# A nanobody against a glutaredoxin domain-containing protein

Our target is a glutaredoxin domain-containing protein from Pentapetalae.

Target sequence: MQTPTPTKVHELVAENTVIVFGQRGCCMCYVMKLLLLGLGVNPAIFGLDDGDVEDVSNELLKISGESSVELPVVFVGGKLFGGLERLMAMHITGELVPILKEAKALWL

Starting nanobody, numbered sequentially along the chain: QVQLQESGGGLVQAGGSLRLSCAASGSPISDYYSTWYRQAPGKQREWVATMNRGGRVIYASSVEGRFTLSRDNAKNTVYLQMNSLKPEDTAVYYCNLSDKYDDYWGQGTQVTVSS

Folding the sequences together gives this model.
Amino acid sequence: MQTPTPTKVHELVAENTVIVFGQRGCCMCYVMKLLLLGLGVNPAIFGLDDGDVEDVSNELLKISGESSVELPVVFVGGKLFGGLERLMAMHITGELVPILKEAKALWL
Amino acid sequence: QVQLQESGGGLVQAGGSLRLSCAASGSPISDYYSTWYRQAPGKQREWVATMNRGGRVIYASSVEGRFTLSRDNAKNTVYLQMNSLKPEDTAVYYCNLSDKYDDYWGQGTQVTVSS
């Protein structure tokens, strides 16, 4: 059996229209998943072990251009959207569903 | 066995444009993630842009809006169109094709942006 290449964060973001990154066992990741499932979106979930947090966070910063990132976060259409608080706020204002449709995460 | 040959590098003034090419032989490029990396002297290799097998592209924030990653499956070639170049874009640019088990690299092509 060949040893697989290491997982590359930019490939995960490119492959998955909606993906949540968070520490393994994070309850906020589950809440984010439930919110998105309620809208008809089944996000990919990438759970980080403690040893991977720094390296993966650095890769996420290169994609997003932000100065820092606090897990968990969701990427929509290859762009950093935000964490649970931002996701809930945008849902409450009615702005989340249009963003998901623009990214083609919801069926047309 | 996949082999990659980059071309299109050179010297250009700030604000200028270059188009890099990565010609592949040995397997269709559409079977792989297509990625450009770059490395400036004395710095770590930096991810630039990635295209998934279906053709969806993501960019590093430092190049988004200026660079365009594309491919031509008939020519088995990946392209990086670089516009509005800045001196900080100066680097050797490497083409990479990868999947679960394979990770292929070209030799690199030098891009130098003068101010």

Every structure and every effect on binding that we discuss is a computed prediction, not a measurement.

## CDR2 and CDR3 along the target's N-terminal helix

We begin with Asn52Ala in the binder's CDR2, where the asparagine rests against the target's Ala14 and hydrogen-bonds to its backbone. If this substitution is engineered into the binder, the target is predicted to find it a tighter partner. Alanine gives up the hydrogen bond but still touches Ala14, and the binder's Ile58 now reaches the target's Ile63 and Gly78. A smaller side chain may let CDR2 settle closer. We carry Ala52 forward in the parent sequence, our best design so far.

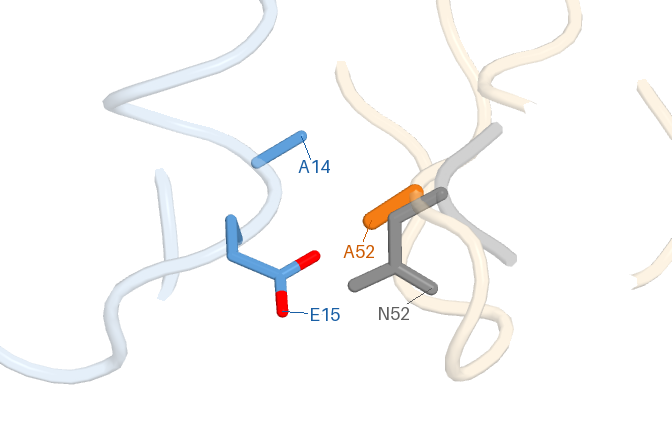
Asn52Ala beside the target's Ala14 and Glu15, with the old side chain gray, the new one orange and target residues blue. Only one of the repeated predictions is pictured each time, with dashes for its possible hydrogen bonds; only those that persist from model to model count as bonds in the text.

In CDR3, Ser98Gly removes a hydroxyl that hydrogen-bonds to the target's Glu11. In the prediction, this probably impairs binding severely. Glycine makes no lasting contact, and the binder's Asp99 and Lys100 lose their backbone hydrogen bonds to the target's Thr5. A side chain here seems to tether a loop that glycine leaves too flexible.

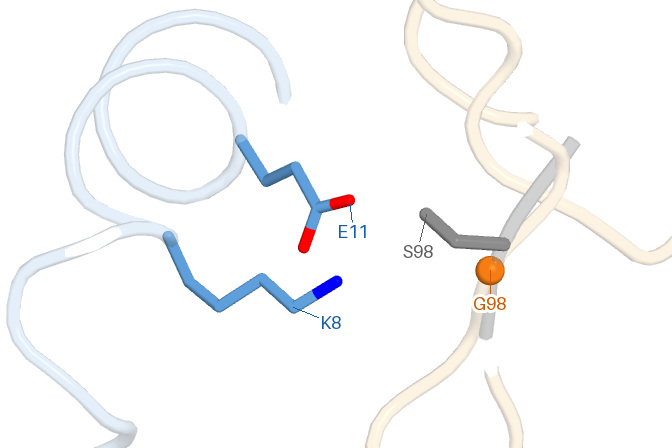
Ser98Gly with the target's Lys8 and Glu11.

Thr50Ser takes a methyl group from a CDR2 residue lying against the target's His10. Following this substitution, the modelled complex shows greatly impaired binding. Serine hydrogen-bonds to His10, and the binder's Ala52 reaches Glu15, but its Tyr37 no longer nestles against His10 and its Ile58 leaves Ile63. Apparently a new hydrogen bond cannot replace a snug fit around the histidine.

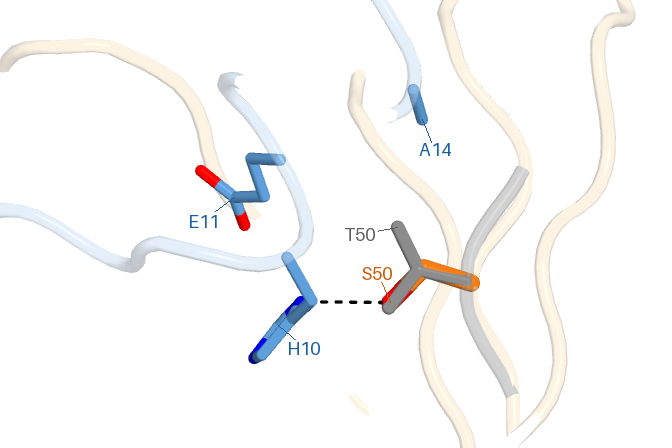
Thr50Ser with the target's His10, Glu11 and Ala14.

Thr50Pro replaces that same neighbor of His10 with a ring. Predicted binding to the target is sharply reduced, and the candidate cannot be placed reliably on it. Proline lacks a backbone NH and may distort the strand that holds this position against the histidine. We keep Thr50.

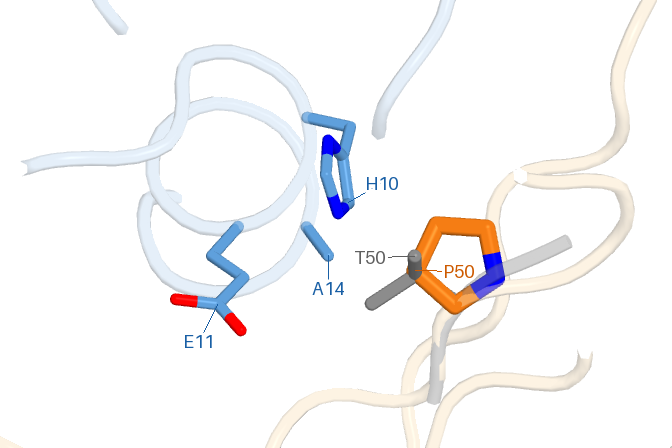
Thr50Pro with the target's His10, Glu11 and Ala14.

## CDR3 and the target's N-terminal tail

The next candidate is Tyr101Asp, at a tyrosine that lies along the target's Gln2, Thr3 and Pro4. The change is expected to hurt binding. Aspartate finds no stable partner, and the binder's Asp99 and Lys100 again lose their bonds to Thr5. Losing the ring may contribute, as may adding negative charge to an already acidic loop.

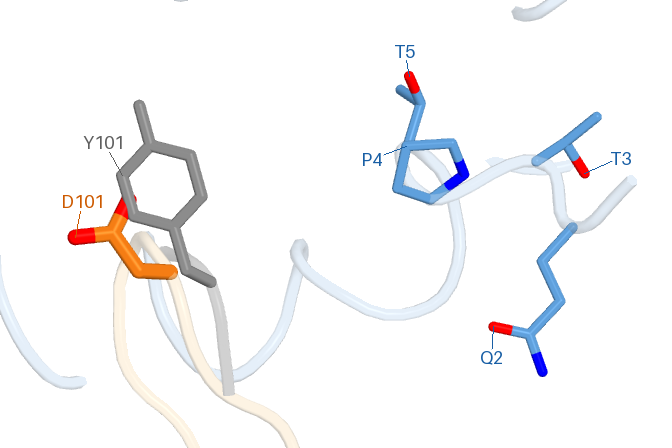
Tyr101Asp with the target's Gln2, Thr3, Pro4 and Thr5.

Now take Asp102Tyr together with Asp103Leu. The binder's Asp102 only grazes the target's Thr5, while Asp103 forms a salt bridge with its Lys8. This variant is predicted to leave the binder less able to bind. Tyr102 meets Gln2 and bonds through its backbone to Thr5, which Leu103 also touches. But the Lys8 bridge goes, along with one between the binder's Arg53 and the target's Glu15, the close fit of Tyr37 against His10, and one Lys100 bond to Thr5. The losses seem to outweigh the gains, though we cannot assign them to either substitution.

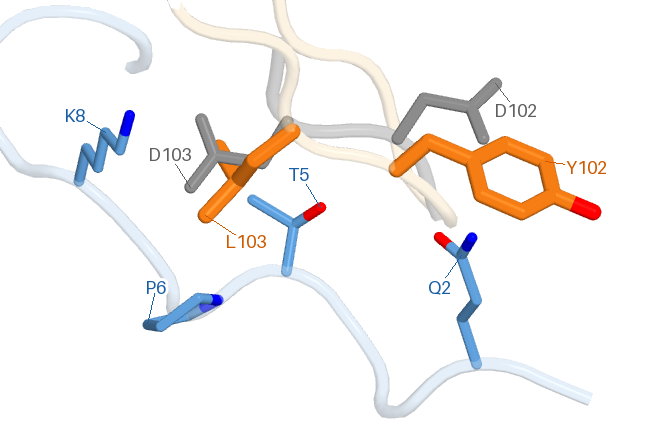
Asp102Tyr and Asp103Leu with the target's Gln2, Thr5, Pro6 and Lys8.

## CDR1 and CDR2 at the end of the helix

In CDR1, Tyr33Ala removes a ring that covers the target's Glu11 and Glu15. With this substitution, the target is predicted to find the binder an essentially unchanged partner. Alanine still touches Glu11, the binder's Ala52 reaches Glu15, and its Asn96 hydrogen-bonds to Lys8. These contacts may make up for the ring. The parent sequence stays as it is.

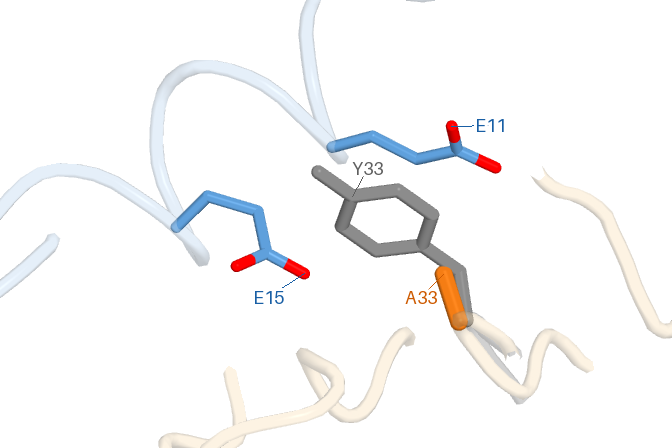
Tyr33Ala with the target's Glu11 and Glu15.

Gly54His adds a side chain at a CDR2 position with no consistent target contact. By the calculation, it probably improves binding. Histidine leans against the target's Glu15 and hydrogen-bonds to the backbone of Ala14 and Glu15, while the binder's Thr50 gains contact with Glu11. Backbone carbonyls at the end of a helix often lack partners, which likely suits a donor such as histidine. His54 joins Ala52 in the parent sequence.

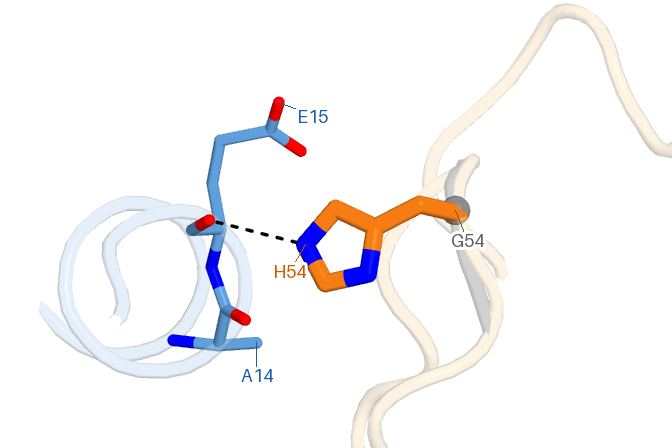
Gly54His with the target's Ala14 and Glu15.

Nearby is Arg56Tyr. The arginine lies against the target's Ala14 and hydrogen-bonds to its backbone and to Thr17. Following the substitution, the complex is predicted to show severely impaired binding, and no dependable arrangement of the two proteins emerges. A rigid ring presumably cannot reproduce the flexible reach and multiple donors of arginine.

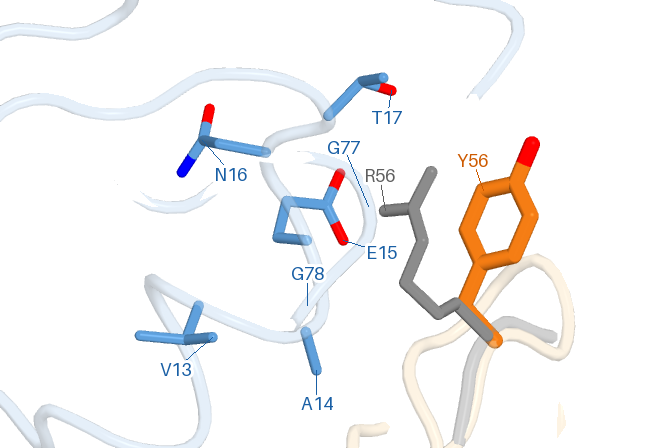
Arg56Tyr, laid onto the earlier design's pose, with the target's Val13 through Thr17, Gly77 and Gly78.

Arg56Trp replaces that partner of Ala14 and Thr17 again, this time with Asp102Asn at the fringe of the target's Thr5. Computed binding is greatly reduced, and the binder's placement is again uncertain. We cannot separate the two substitutions, but the tyrosine result makes the loss of arginine the likelier cause.

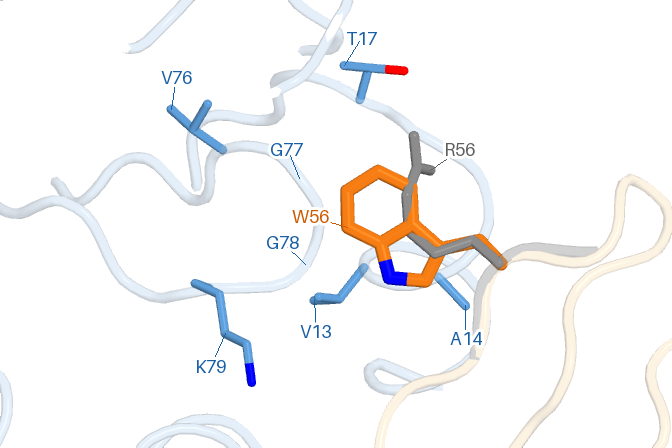
Arg56Trp, laid onto the earlier design's pose, with the target's Val13, Ala14, Thr17 and Val76 through Lys79.

## The rim of the interface and the two glutamates

Tyr59Phe and Asp102Ala alter two binder residues that merely brush the target, the first at Lys62 and Ile63 and the second at Thr5. The double change is predicted to be about neutral for binding. Both replacements remain peripheral, and the binder's Arg56 picks up contact with Gly77. Neither the hydroxyl nor the carboxylate appears to do much here, and we keep neither substitution.

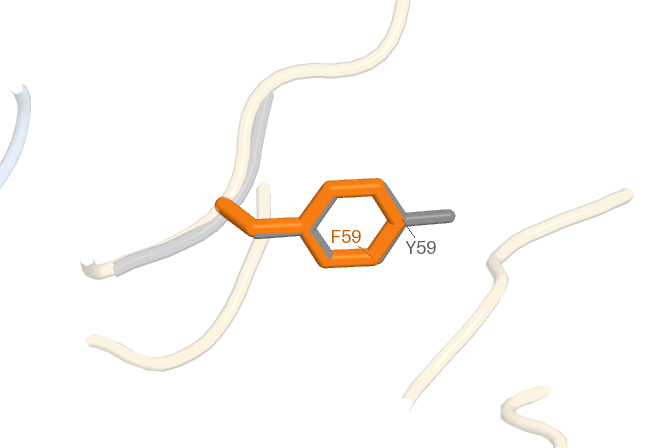
Tyr59Phe, with no target residue close enough to be drawn.

Ser98Lys exchanges the serine bonded to the target's Glu11 for a long, positive side chain. The variant is expected to leave the binder about as able to bind as before. Lysine runs along Glu11, forms a salt bridge with it and hydrogen-bonds to the backbone of Pro6, and the binder's Arg56 touches Gly77. However, Asp103 loses its bridge to the target's Lys8, and Thr50 leaves Glu11. This looks like an even trade, and the parent sequence retains serine.

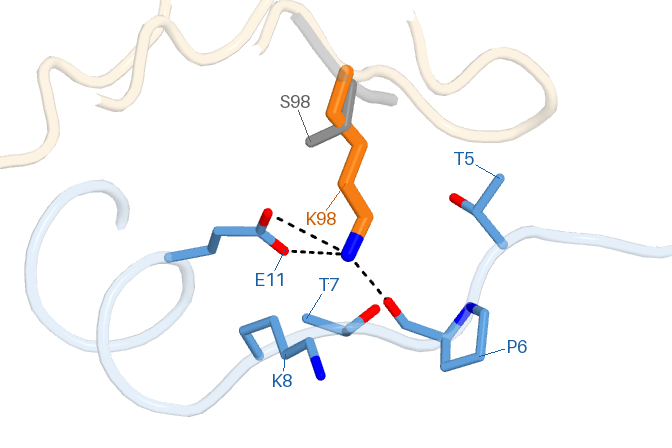
Ser98Lys with the target's Thr5, Pro6, Thr7, Lys8 and Glu11.

Tyr33Val with Tyr101Ser removes two rings, one over the target's Glu11 and Glu15 and the other along Gln2 to Pro4. If both are engineered in, the target should, by prediction, find a roughly unchanged partner. Valine touches both glutamates. In CDR2, Ala52 meets Glu15, the Arg53 backbone bonds to it, and Arg56 reaches Gly77. Meanwhile Ser101 makes no lasting contact, and the backbone bonds to Thr5 vanish. Gains at the helix may offset losses at the tail. The pair is not carried forward.

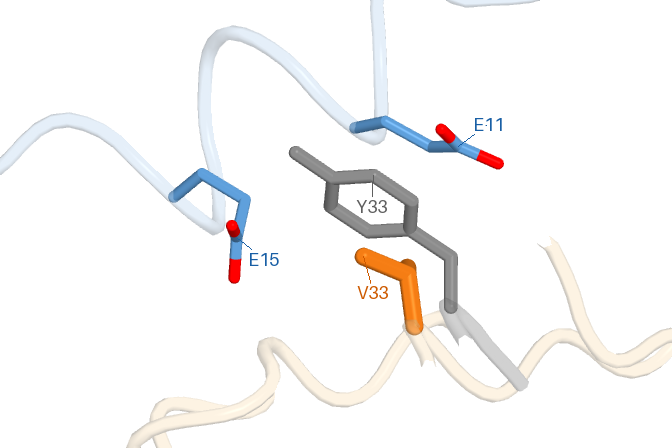
Tyr33Val with the target's Glu11 and Glu15.

## The CDR3 backbone and the CDR2 face

Lys100Asn changes a CDR3 residue whose backbone hydrogen-bonds to the target's Thr5. The model suggests it probably impairs binding. Asparagine drops out of contact, the binder's Asp99 loses Thr5, and Tyr101 loses Gln2 and Thr3. Although lysine binds through its backbone, its side chain may help maintain the loop shape those bonds require.

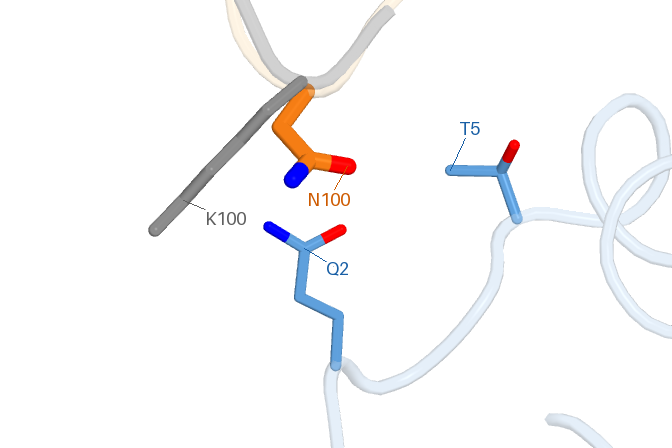
Lys100Asn with the target's Gln2 and Thr5.

His54Gly removes the histidine bonded to the target's Ala14 and Glu15, while Asp102Glu lengthens a side chain that skims Thr5. Following these substitutions, the modelled complex shows impaired binding. Gly54 holds nothing, the binder's Thr50 leaves Glu11, and Glu102 stays peripheral. This mirrors what we saw on adding histidine, so its removal is the likely cause.

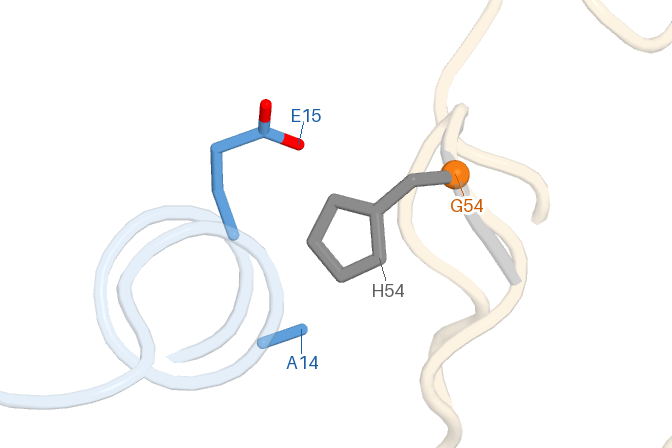
His54Gly with the target's Ala14 and Glu15.

Next, Ile58Gln comes with Tyr101Ser. The isoleucine sits among the target's His10, Val13, Ala14, Ile63 and Gly78, and the tyrosine lies along Gln2 to Pro4. Predicted binding is drastically reduced, with no trustworthy position for the binder. Since Ser101 was tolerated alongside Val33, suspicion falls on the polar glutamine in a largely nonpolar patch, though it is never tested alone.

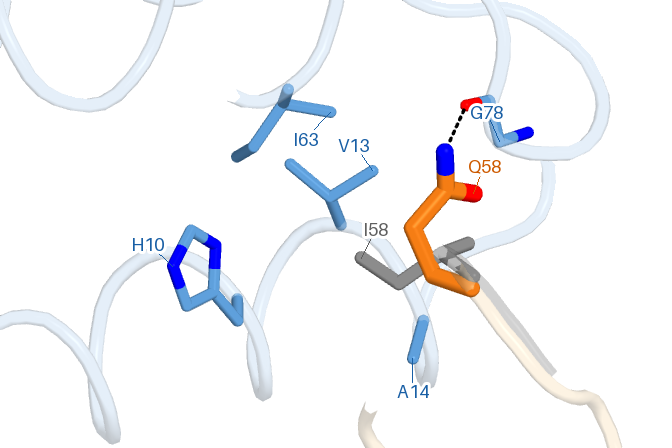
Ile58Gln with the target's His10, Val13, Ala14, Ile63 and Gly78.

Lys100Leu and Asp102Gln replace the lysine bonded to the target's Thr5 and the aspartate that grazes it. The combined change is computed to hurt binding badly. Leu100 only brushes Lys8, and Gln102 has no regular contact. The binder's Arg56 gains Gly77, but Asp99 loses Thr5, Tyr101 loses Gln2, and Tyr37 loosens against His10. As with asparagine, replacing Lys100 may disturb the loop, although glutamine could share the responsibility.

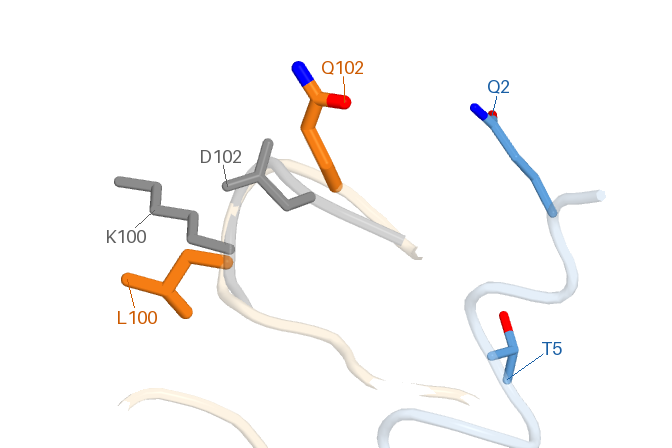
Lys100Leu and Asp102Gln with the target's Gln2 and Thr5.

## CDR1 and CDR3 from the helix to the tail

Now we combine Tyr33Val and Ser98Lys, at the ring covering the target's Glu11 and Glu15 and the serine bonded to Glu11. The variant is predicted to leave the binder better able to bind. Lys98 again engages Glu11 and the Pro6 backbone, while Val33 touches only Glu15. The binder's Ala52 and Arg53 backbone also gain Glu15, and Arg56 gains Gly77, at the cost of the Thr50 contact with Glu11 and the Asp103 bridge to Lys8.

Lys98 alone was about neutral, so valine matters in this setting, perhaps by making room for CDR2 while CDR3 keeps hold of the tail. Both substitutions enter the parent sequence.

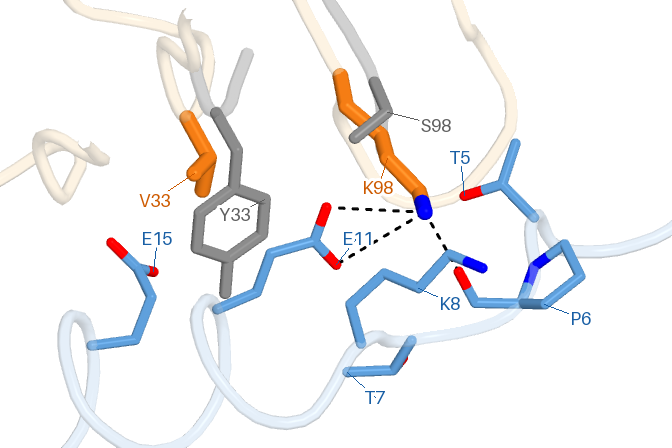
Ser98Lys and Tyr33Val with the target's Thr5 through Lys8, Glu11 and Glu15.

Asp102Glu, on its own, extends a side chain that sits just within reach of the target's Gln2 and Thr5. The target is predicted to find this binder much the same partner. Glutamate hydrogen-bonds to Gln2, but a bond to the probably mobile end of a chain may be worth little. Asp102 stays.

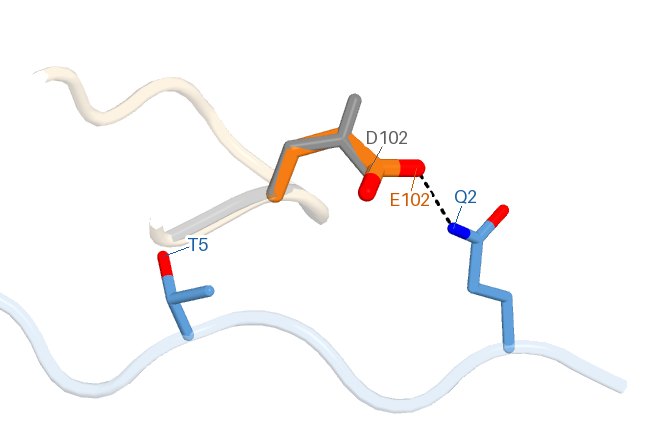
Asp102Glu with the target's Gln2 and Thr5.

## What this target wants from a binder

The best design overall carries Tyr33Val, Asn52Ala, Gly54His and Ser98Lys. Its interface is modelled with confidence, and its predicted binding is far better than that of the starting nanobody.

Final sequence: QVQLQESGGGLVQAGGSLRLSCAASGSPISDYVSTWYRQAPGKQREWVATMARHGRVIYASSVEGRFTLSRDNAKNTVYLQMNSLKPEDTAVYYCNLKDKYDDYWGQGTQVTVSS

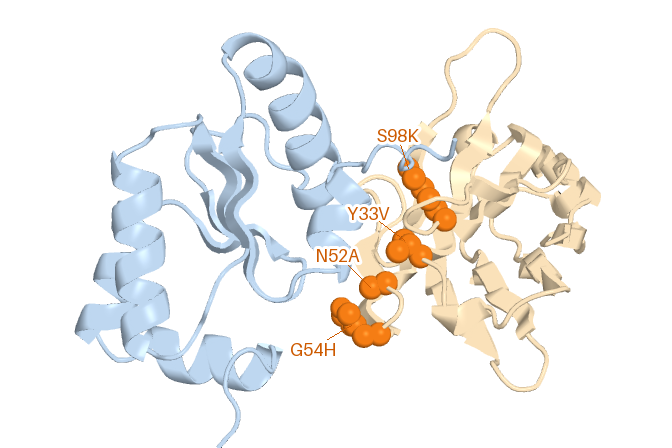
The whole final complex, with the target pale blue, the binder pale orange and side chains that differ from the start as orange spheres.

The predictions favor a close fit around the target's His10, supplied by the binder's Tyr37, Trp47, Thr50 and Ile58. Position 50 does best with threonine, and position 58 appears to need a nonpolar side chain that also reaches Val13, Ala14 and Ile63. Alongside, the binder's Ser61 and Glu64 hold the target's Lys62 and Lys79.

At the end of the helix, they favor a small residue at binder position 52 and hydrogen-bond donors for the target's backbone, namely His54 and Arg56, with Arg53 pairing with Glu15. The target's Glu11 is best served by a polar or positive side chain at position 98, ideally lysine accompanied by a compact Val33. Along the tail, they favor keeping Lys100 and Tyr101, with the CDR3 backbone bonded to Thr5. Position 102 accepts alanine or glutamate without apparent gain.

The predictions argue against serine or proline at 50, aromatic rings at 56, glycine at 98, aspartate at 101, replacing Lys100, and probably a polar residue at 58. They also caution against trading an established fit for one new hydrogen bond.